# Fitting a helical minibinder to a calmodulin-like surface

The site on calmodulin-like isoform X1 from Haliotis posed a problem of mixed chemistry. Oily methionine, leucine and phenylalanine side chains lay among charged residues and exposed loop backbone, so a binder had to cover nonpolar surface while leaving polar groups with partners or access to water.

Target sequence: MVSGTNEAVSVPDVFKMFDSDGDGYIPANEIGTPIRALGHVITNTELTALMRSVQVEKRGKVDLKTFQRMADSIQPSDTNRQLKEAFEVIDREGSGNVNATELRHLLTTLGDRMTDDEFNVLLQELDIDKTGNITCSDFIYLMTR

Starting two-helix binder: PPSAEELIREMREQMREFRKIFRRKLRNADDPGERALILAVARIARANLPISFFLEYVRNRFQ

All structures and binding outcomes here were computed, not measured. Each step altered the working design, meaning the best binder so far, and only improvements were carried forward.

## The binder's ends and the surface around target Met17

The first step changed binder Ala4 to Pro, Ala47 to Arg and Arg61 to Val. Put simply, the binder was predicted to stick more tightly, and all three changes were kept. Positions 4 and 61 had no steady target contact before or after, while Arg47 gained only a glancing touch on target Thr144. Binder Glu10 even lost its hydrogen bond to target Asn44, so the contacts did not explain the gain.

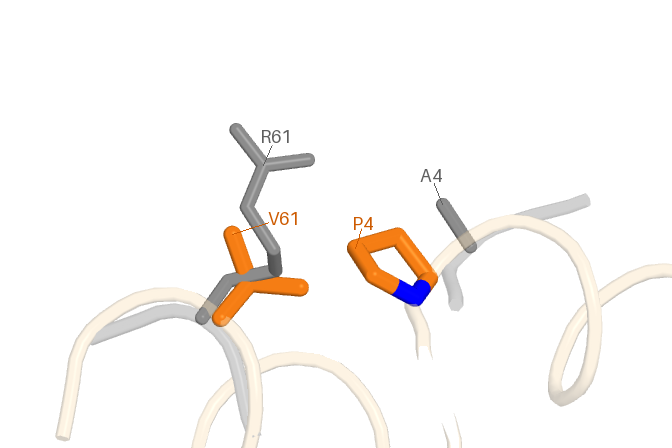
Binder Arg61 to Val and Ala4 to Pro, with old side chains gray and new ones orange; target residues, blue in other close-ups, were too distant to draw. Only one of the repeated predictions is pictured each time, with dashes for its possible hydrogen bonds; the text follows the consensus of the predictions, so the two can differ.

When binder Arg19 went to Ile and Leu37 to Phe, predicted binding suffered, and the pair was dropped. Arg19 had formed a salt bridge with target Asp112, whereas Ile19 found no steady partner. Phe37 kept leucine's contacts with target Val9 and Asp13 but lost Met17. Either loss could have contributed.

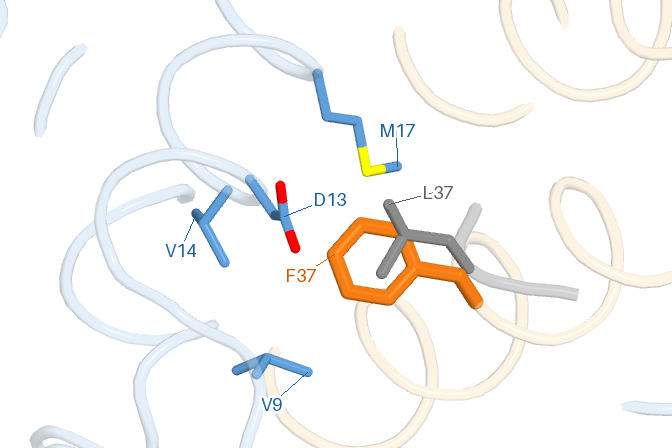
Binder Leu37 to Phe, with target Val9, Asp13, Val14 and Met17.

In this model, changing binder Ile38 to Trp, Asn48 to Trp and Glu56 to Thr appeared to leave it far worse at binding. The original residues had touched target Met17, Arg36 and the loop from Val41 onward, partly through backbone hydrogen bonds. The rejected variant could not be placed reliably, so crowding by the large tryptophans was only a possible explanation.

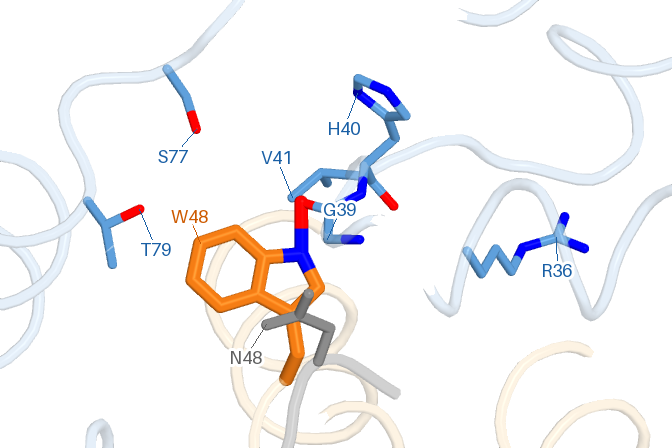
Binder Asn48 to Trp, with target Arg36, Gly39, His40 and Val41.

With Leu37 to Ala, Val41 to Ala, Glu56 to Lys and Val58 to Ile in place, the binder fell far below the working design in predicted binding and was discarded. Its position on the target was again uncertain. The alanines shortened side chains that had covered target Val9 and Met17, and lysine could not accept the hydrogen bonds that glutamate had, but no single cause was isolated.

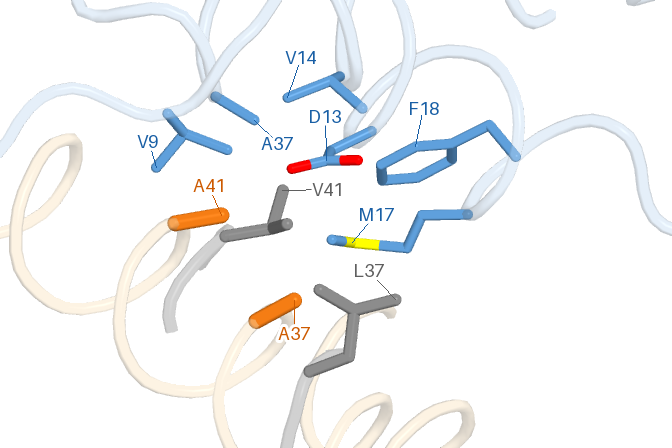
Binder Val41 to Ala and Leu37 to Ala, with target Val9, Met17, Phe18 and Ala37.

## The target's Asp112 loop and neighboring nonpolar patch

What happened with binder Met15 to Thr and Phe18 to Leu was that modelled binding stayed about level, so neither was kept. The shorter Thr15 gave up methionine's contact with target Asp112, while position 18 only grazed target Thr33 in either form. These contacts seemed to contribute little.

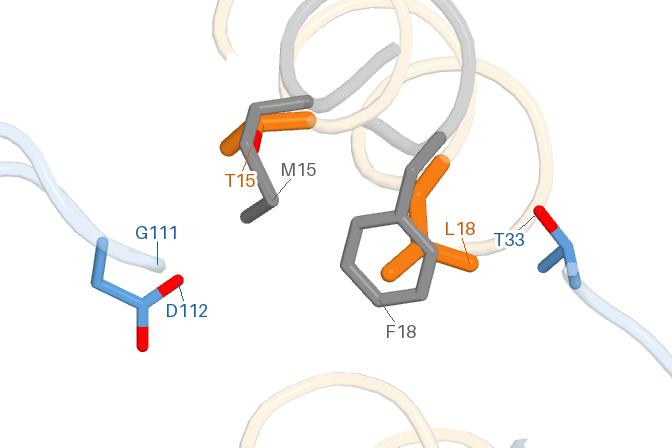
Binder Met15 to Thr and Phe18 to Leu, with target Thr33, Gly111 and Asp112.

Changing Ile8 to Phe and Phe54 to Ala in the binder was expected to lower affinity, and both were rejected. Phe54 had nestled among target Leu83, Ala86, Ile90, Leu110, Phe139 and Met143, but alanine reached only Leu106. Binder Phe8 added target His105 and Leu106 to the existing Thr109 contact. Uncovering the oily patch was a plausible cost, although Phe8 could not be cleared of blame.

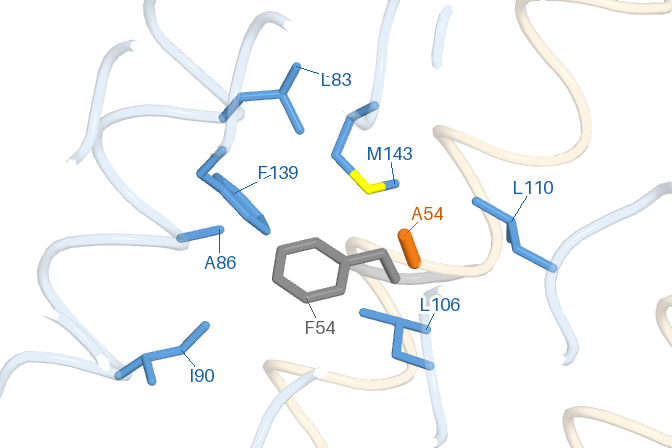
Binder Phe54 to Ala, with target Leu83, Ile90, Leu106, Phe139 and Met143.

The next step changed binder Pro50 to Phe alone. Simply put, it gave tighter predicted binding and entered the working design. Proline had only brushed target Leu110, Asp112 and Met143, whereas the aromatic ring settled against Leu107, Leu110 and Met143. Burying more nonpolar surface probably helped, and removing a proline may also have steadied the helix.

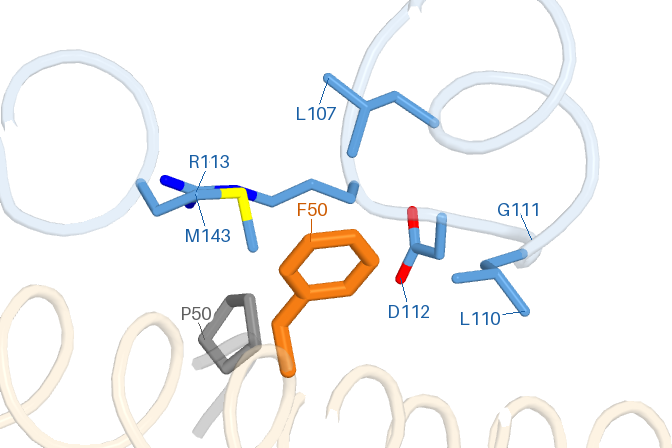
Binder Pro50 to Phe, with target Leu107, Leu110, Asp112 and Met143.

As for binder Asn28 to Arg, computed binding was essentially unaffected, and asparagine stayed. Neither side chain held a steady target contact from this spot on the first helix, so the added charge had no evident partner.

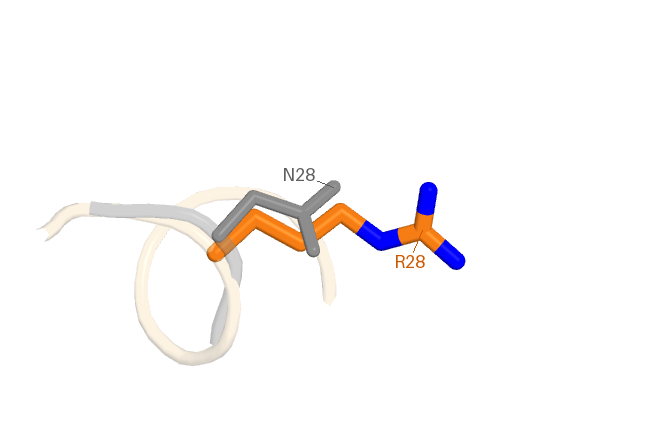
Binder Asn28 to Arg, with no target residue near enough to draw.

In the model, binder Leu37 to Glu and Phe50 to Tyr appeared to make binding no better or worse, and neither was adopted. Glu37 only skimmed target Met17, where leucine had rested. Tyr50 kept target Leu107 and Leu110, exchanged Met143 for Gly111 and hydrogen-bonded to the Leu107 backbone. Either ring seemed acceptable, although the two changes could have offset each other.

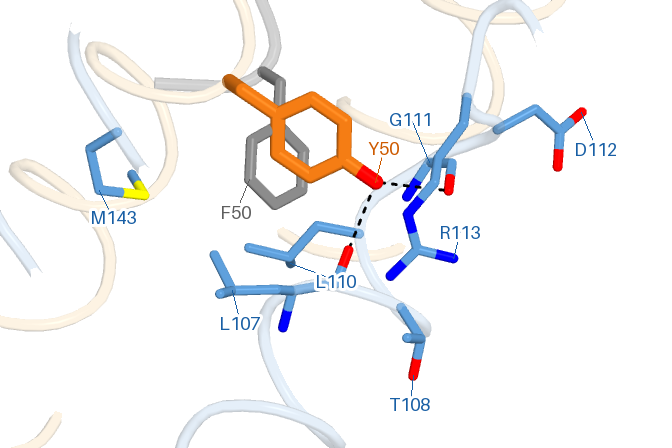
Binder Phe50 to Tyr, with target Leu107, Leu110, Gly111 and Met143.

## The target loops around His40 and Gly111

With Ile8 to Thr, Lys25 to Ala, Arg46 to Lys and Asn48 to Lys in place, the binder was predicted to outperform the working design, and all four were carried forward. Lys48 lost asparagine's hydrogen bond to the target Arg36 backbone but lay along Arg36, His40, Val41 and now Gly39. Binder Lys46 preserved the salt bridge to target Asp112 without arginine's closeness to the positive Arg113, perhaps easing repulsion.

On the binder's first helix, position 8 remained marginal, and Ala25 surrendered a backbone hydrogen bond to target Met17 and most of lysine's packing. Nearby, binder Ile21 gained contacts with target Phe18, Glu30 and Thr33. The credit belonged to the set as a whole.

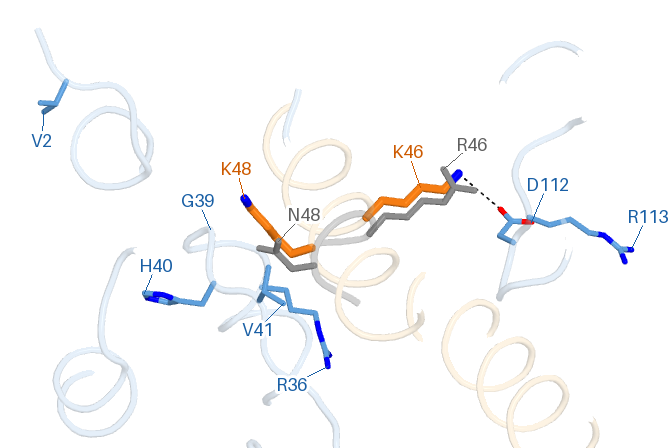
Binder Asn48 to Lys and Arg46 to Lys, with target Arg36, Gly39, His40, Val41, Asp112 and Arg113.

What followed from binder Glu5 to Ser and Lys20 to Arg was that predicted binding stayed put, so both were left behind. Ser5 gained a contact with target Asp112, while position 20 still had none. The binder shifted, making some new contacts but losing the salt bridge from its Arg19 to target Asp112. That bridge therefore looked replaceable.

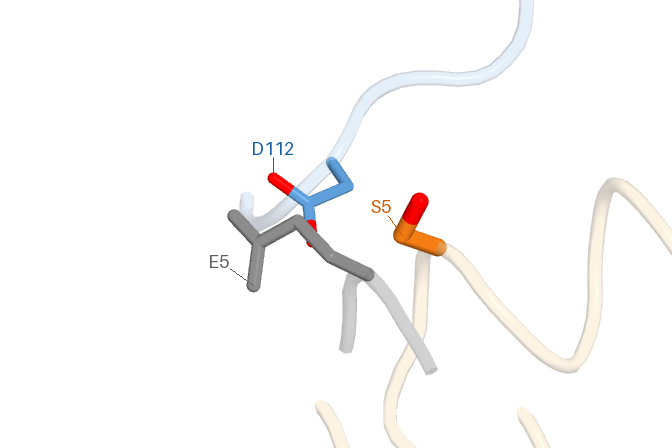
Binder Glu5 to Ser, with target Asp112.

Ser52 to Ala and Phe53 to Met in the binder were expected to raise affinity, and both were kept. Their partners remained target Thr43 and Gly111, respectively, while binder Lys46 added packing against target Asp112. Such similar contacts explained little, although the strong preference of alanine and methionine for helices may have mattered.

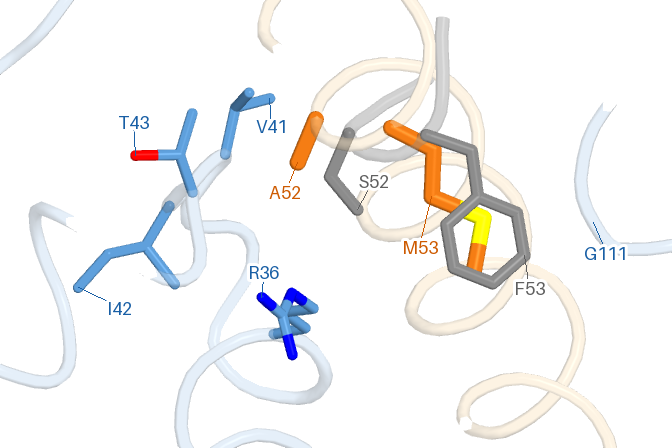
Binder Ser52 to Ala and Phe53 to Met, with target Val41, Thr43 and Gly111.

## The binder's second helix and the polar rim

Put simply, binder Phe54 to Val left the predicted grip about as before, and phenylalanine was retained. Valine touched only target Met143, whereas the ring had also reached Leu83, Ile90, Leu107, Leu110 and Phe139. The contacts did not explain this tolerance. The earlier setback with Ala54 thus showed no need for a ring: alanine may have been too small, or Phe8 or the different surrounding sequence may have been responsible.

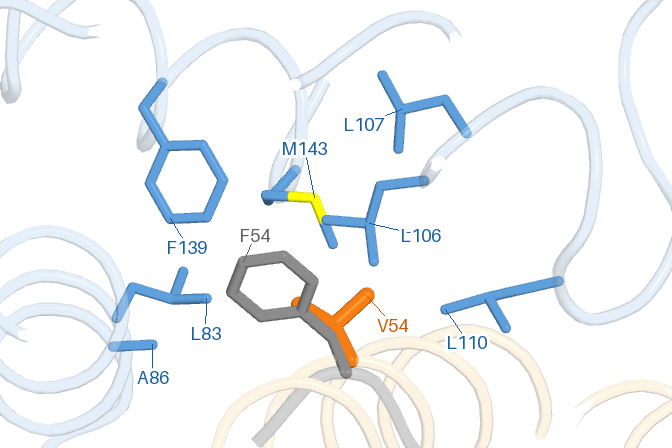
Binder Phe54 to Val, with target Leu83, Leu107, Leu110, Phe139 and Met143.

On the matter of binder Arg24 to Lys, Val41 to Leu, Leu55 to Lys and Tyr57 to Leu, modelled binding suffered badly, and the set was dropped. Lys24 preserved the salt bridge to target Glu30. Binder Leu41 traded target Ala37 for Val9, and binder Leu57 lost target Leu106. Lys55 exchanged packing against target Gln82 and Leu83 for a salt bridge to Glu46. The new charge pair apparently could not repay the disturbed packing along the helix.

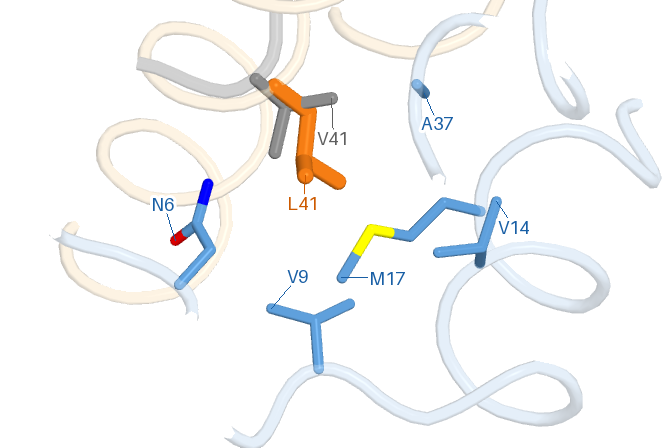
Binder Val41 to Leu, with target Val9, Met17 and Ala37.

In this model, Arg47 to Gln, Leu49 to Phe and Ala52 to Leu appeared to leave the binder far weaker, and none was kept. Gln47 still hydrogen-bonded to the target Arg145 backbone and added Thr144, while Phe49 stayed against target Arg36. Leu52 reached beyond target Thr43 to Val41 and Ile42. Elsewhere, binder Ile21, Asn28 and Ala45 each lost a contact, suggesting that extra bulk had unsettled the wider fit.

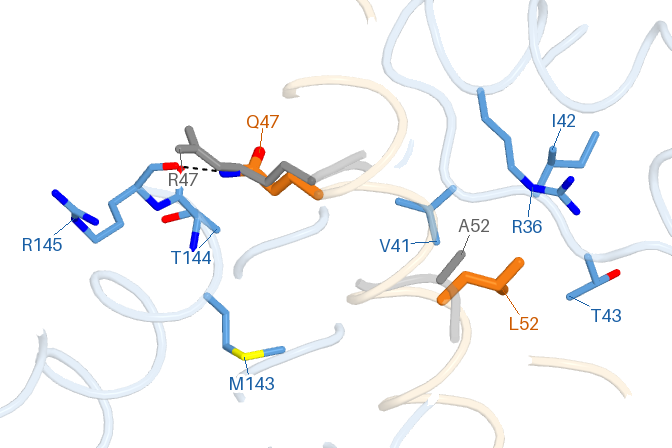
Binder Arg47 to Gln and Ala52 to Leu, with target Val41, Ile42, Thr43, Thr144 and Arg145.

With Glu5 to Ser, Glu17 to Gln and Asn28 to Arg in place, the binder roughly matched the working design in predicted binding and did not replace it. Position 5 stayed out of contact, and Gln17 gained a hydrogen bond to the target Asn29 backbone. Arg28 kept the backbone bond that asparagine had by then formed with target Ser20 and added one to Asp19. These extra bonds may merely have replaced bonds to water.

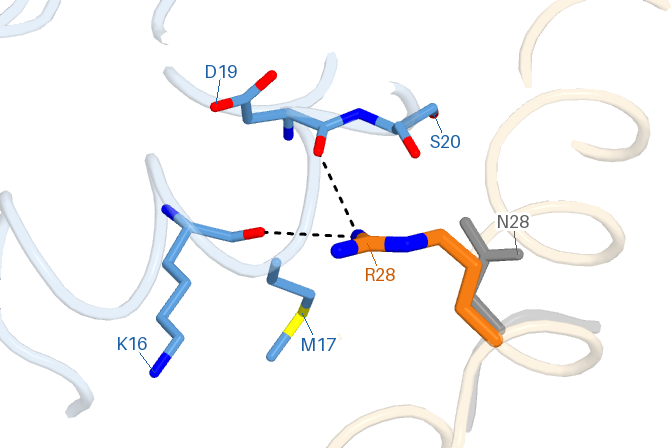
Binder Asn28 to Arg, with target Lys16, Met17, Asp19 and Ser20.

## The whole interface

The best design overall came from the step that introduced Ala52 and Met53, and it also carried Pro4, Thr8, Ala25, Lys46, Arg47, Lys48, Phe50 and Val61. Its predicted binding was far better than that of the starting binder, and its interface was modelled with confidence.

Final sequence: PPSPEELTREMREQMREFRKIFRRALRNADDPGERALILAVARIAKRKLFIAMFLEYVRNVFQ

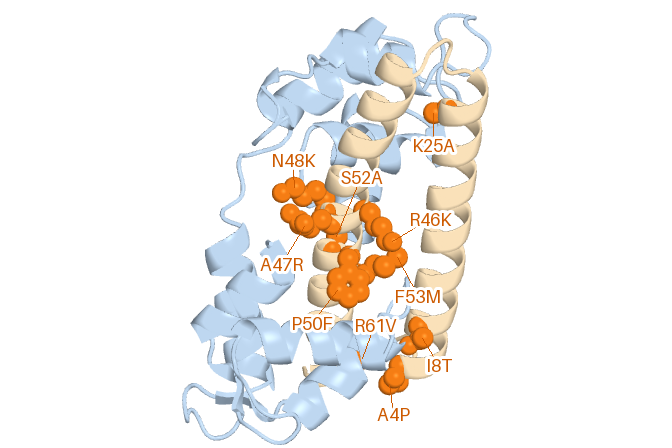
The final complex, with the target pale blue, the binder pale orange and side chains that differ from the start as orange spheres.

The predictions favored an interface carried mainly by the binder's second helix. The clearest preference was for an aromatic ring at position 50, against target Leu107 and Leu110. Binder Ile51, Phe54, Leu55, Tyr57, Val58 and Phe62 extended that largely nonpolar face, with valine also tolerated at 54. Around it, the favored combinations placed lysine at 46 beside target Asp112, lysine at 48 along the target's His40 loop, a small alanine at 52 and methionine at 53, while keeping binder Val41 for packing and Glu56 for backbone hydrogen bonding.

The predictions disfavored combinations that put bulky residues at binder positions 38, 48, 49 or 52, replaced Val41 or Glu56, cut position 54 down to alanine, or put a charge at 55. Each of these warnings came from grouped changes, so none was established for a single residue alone.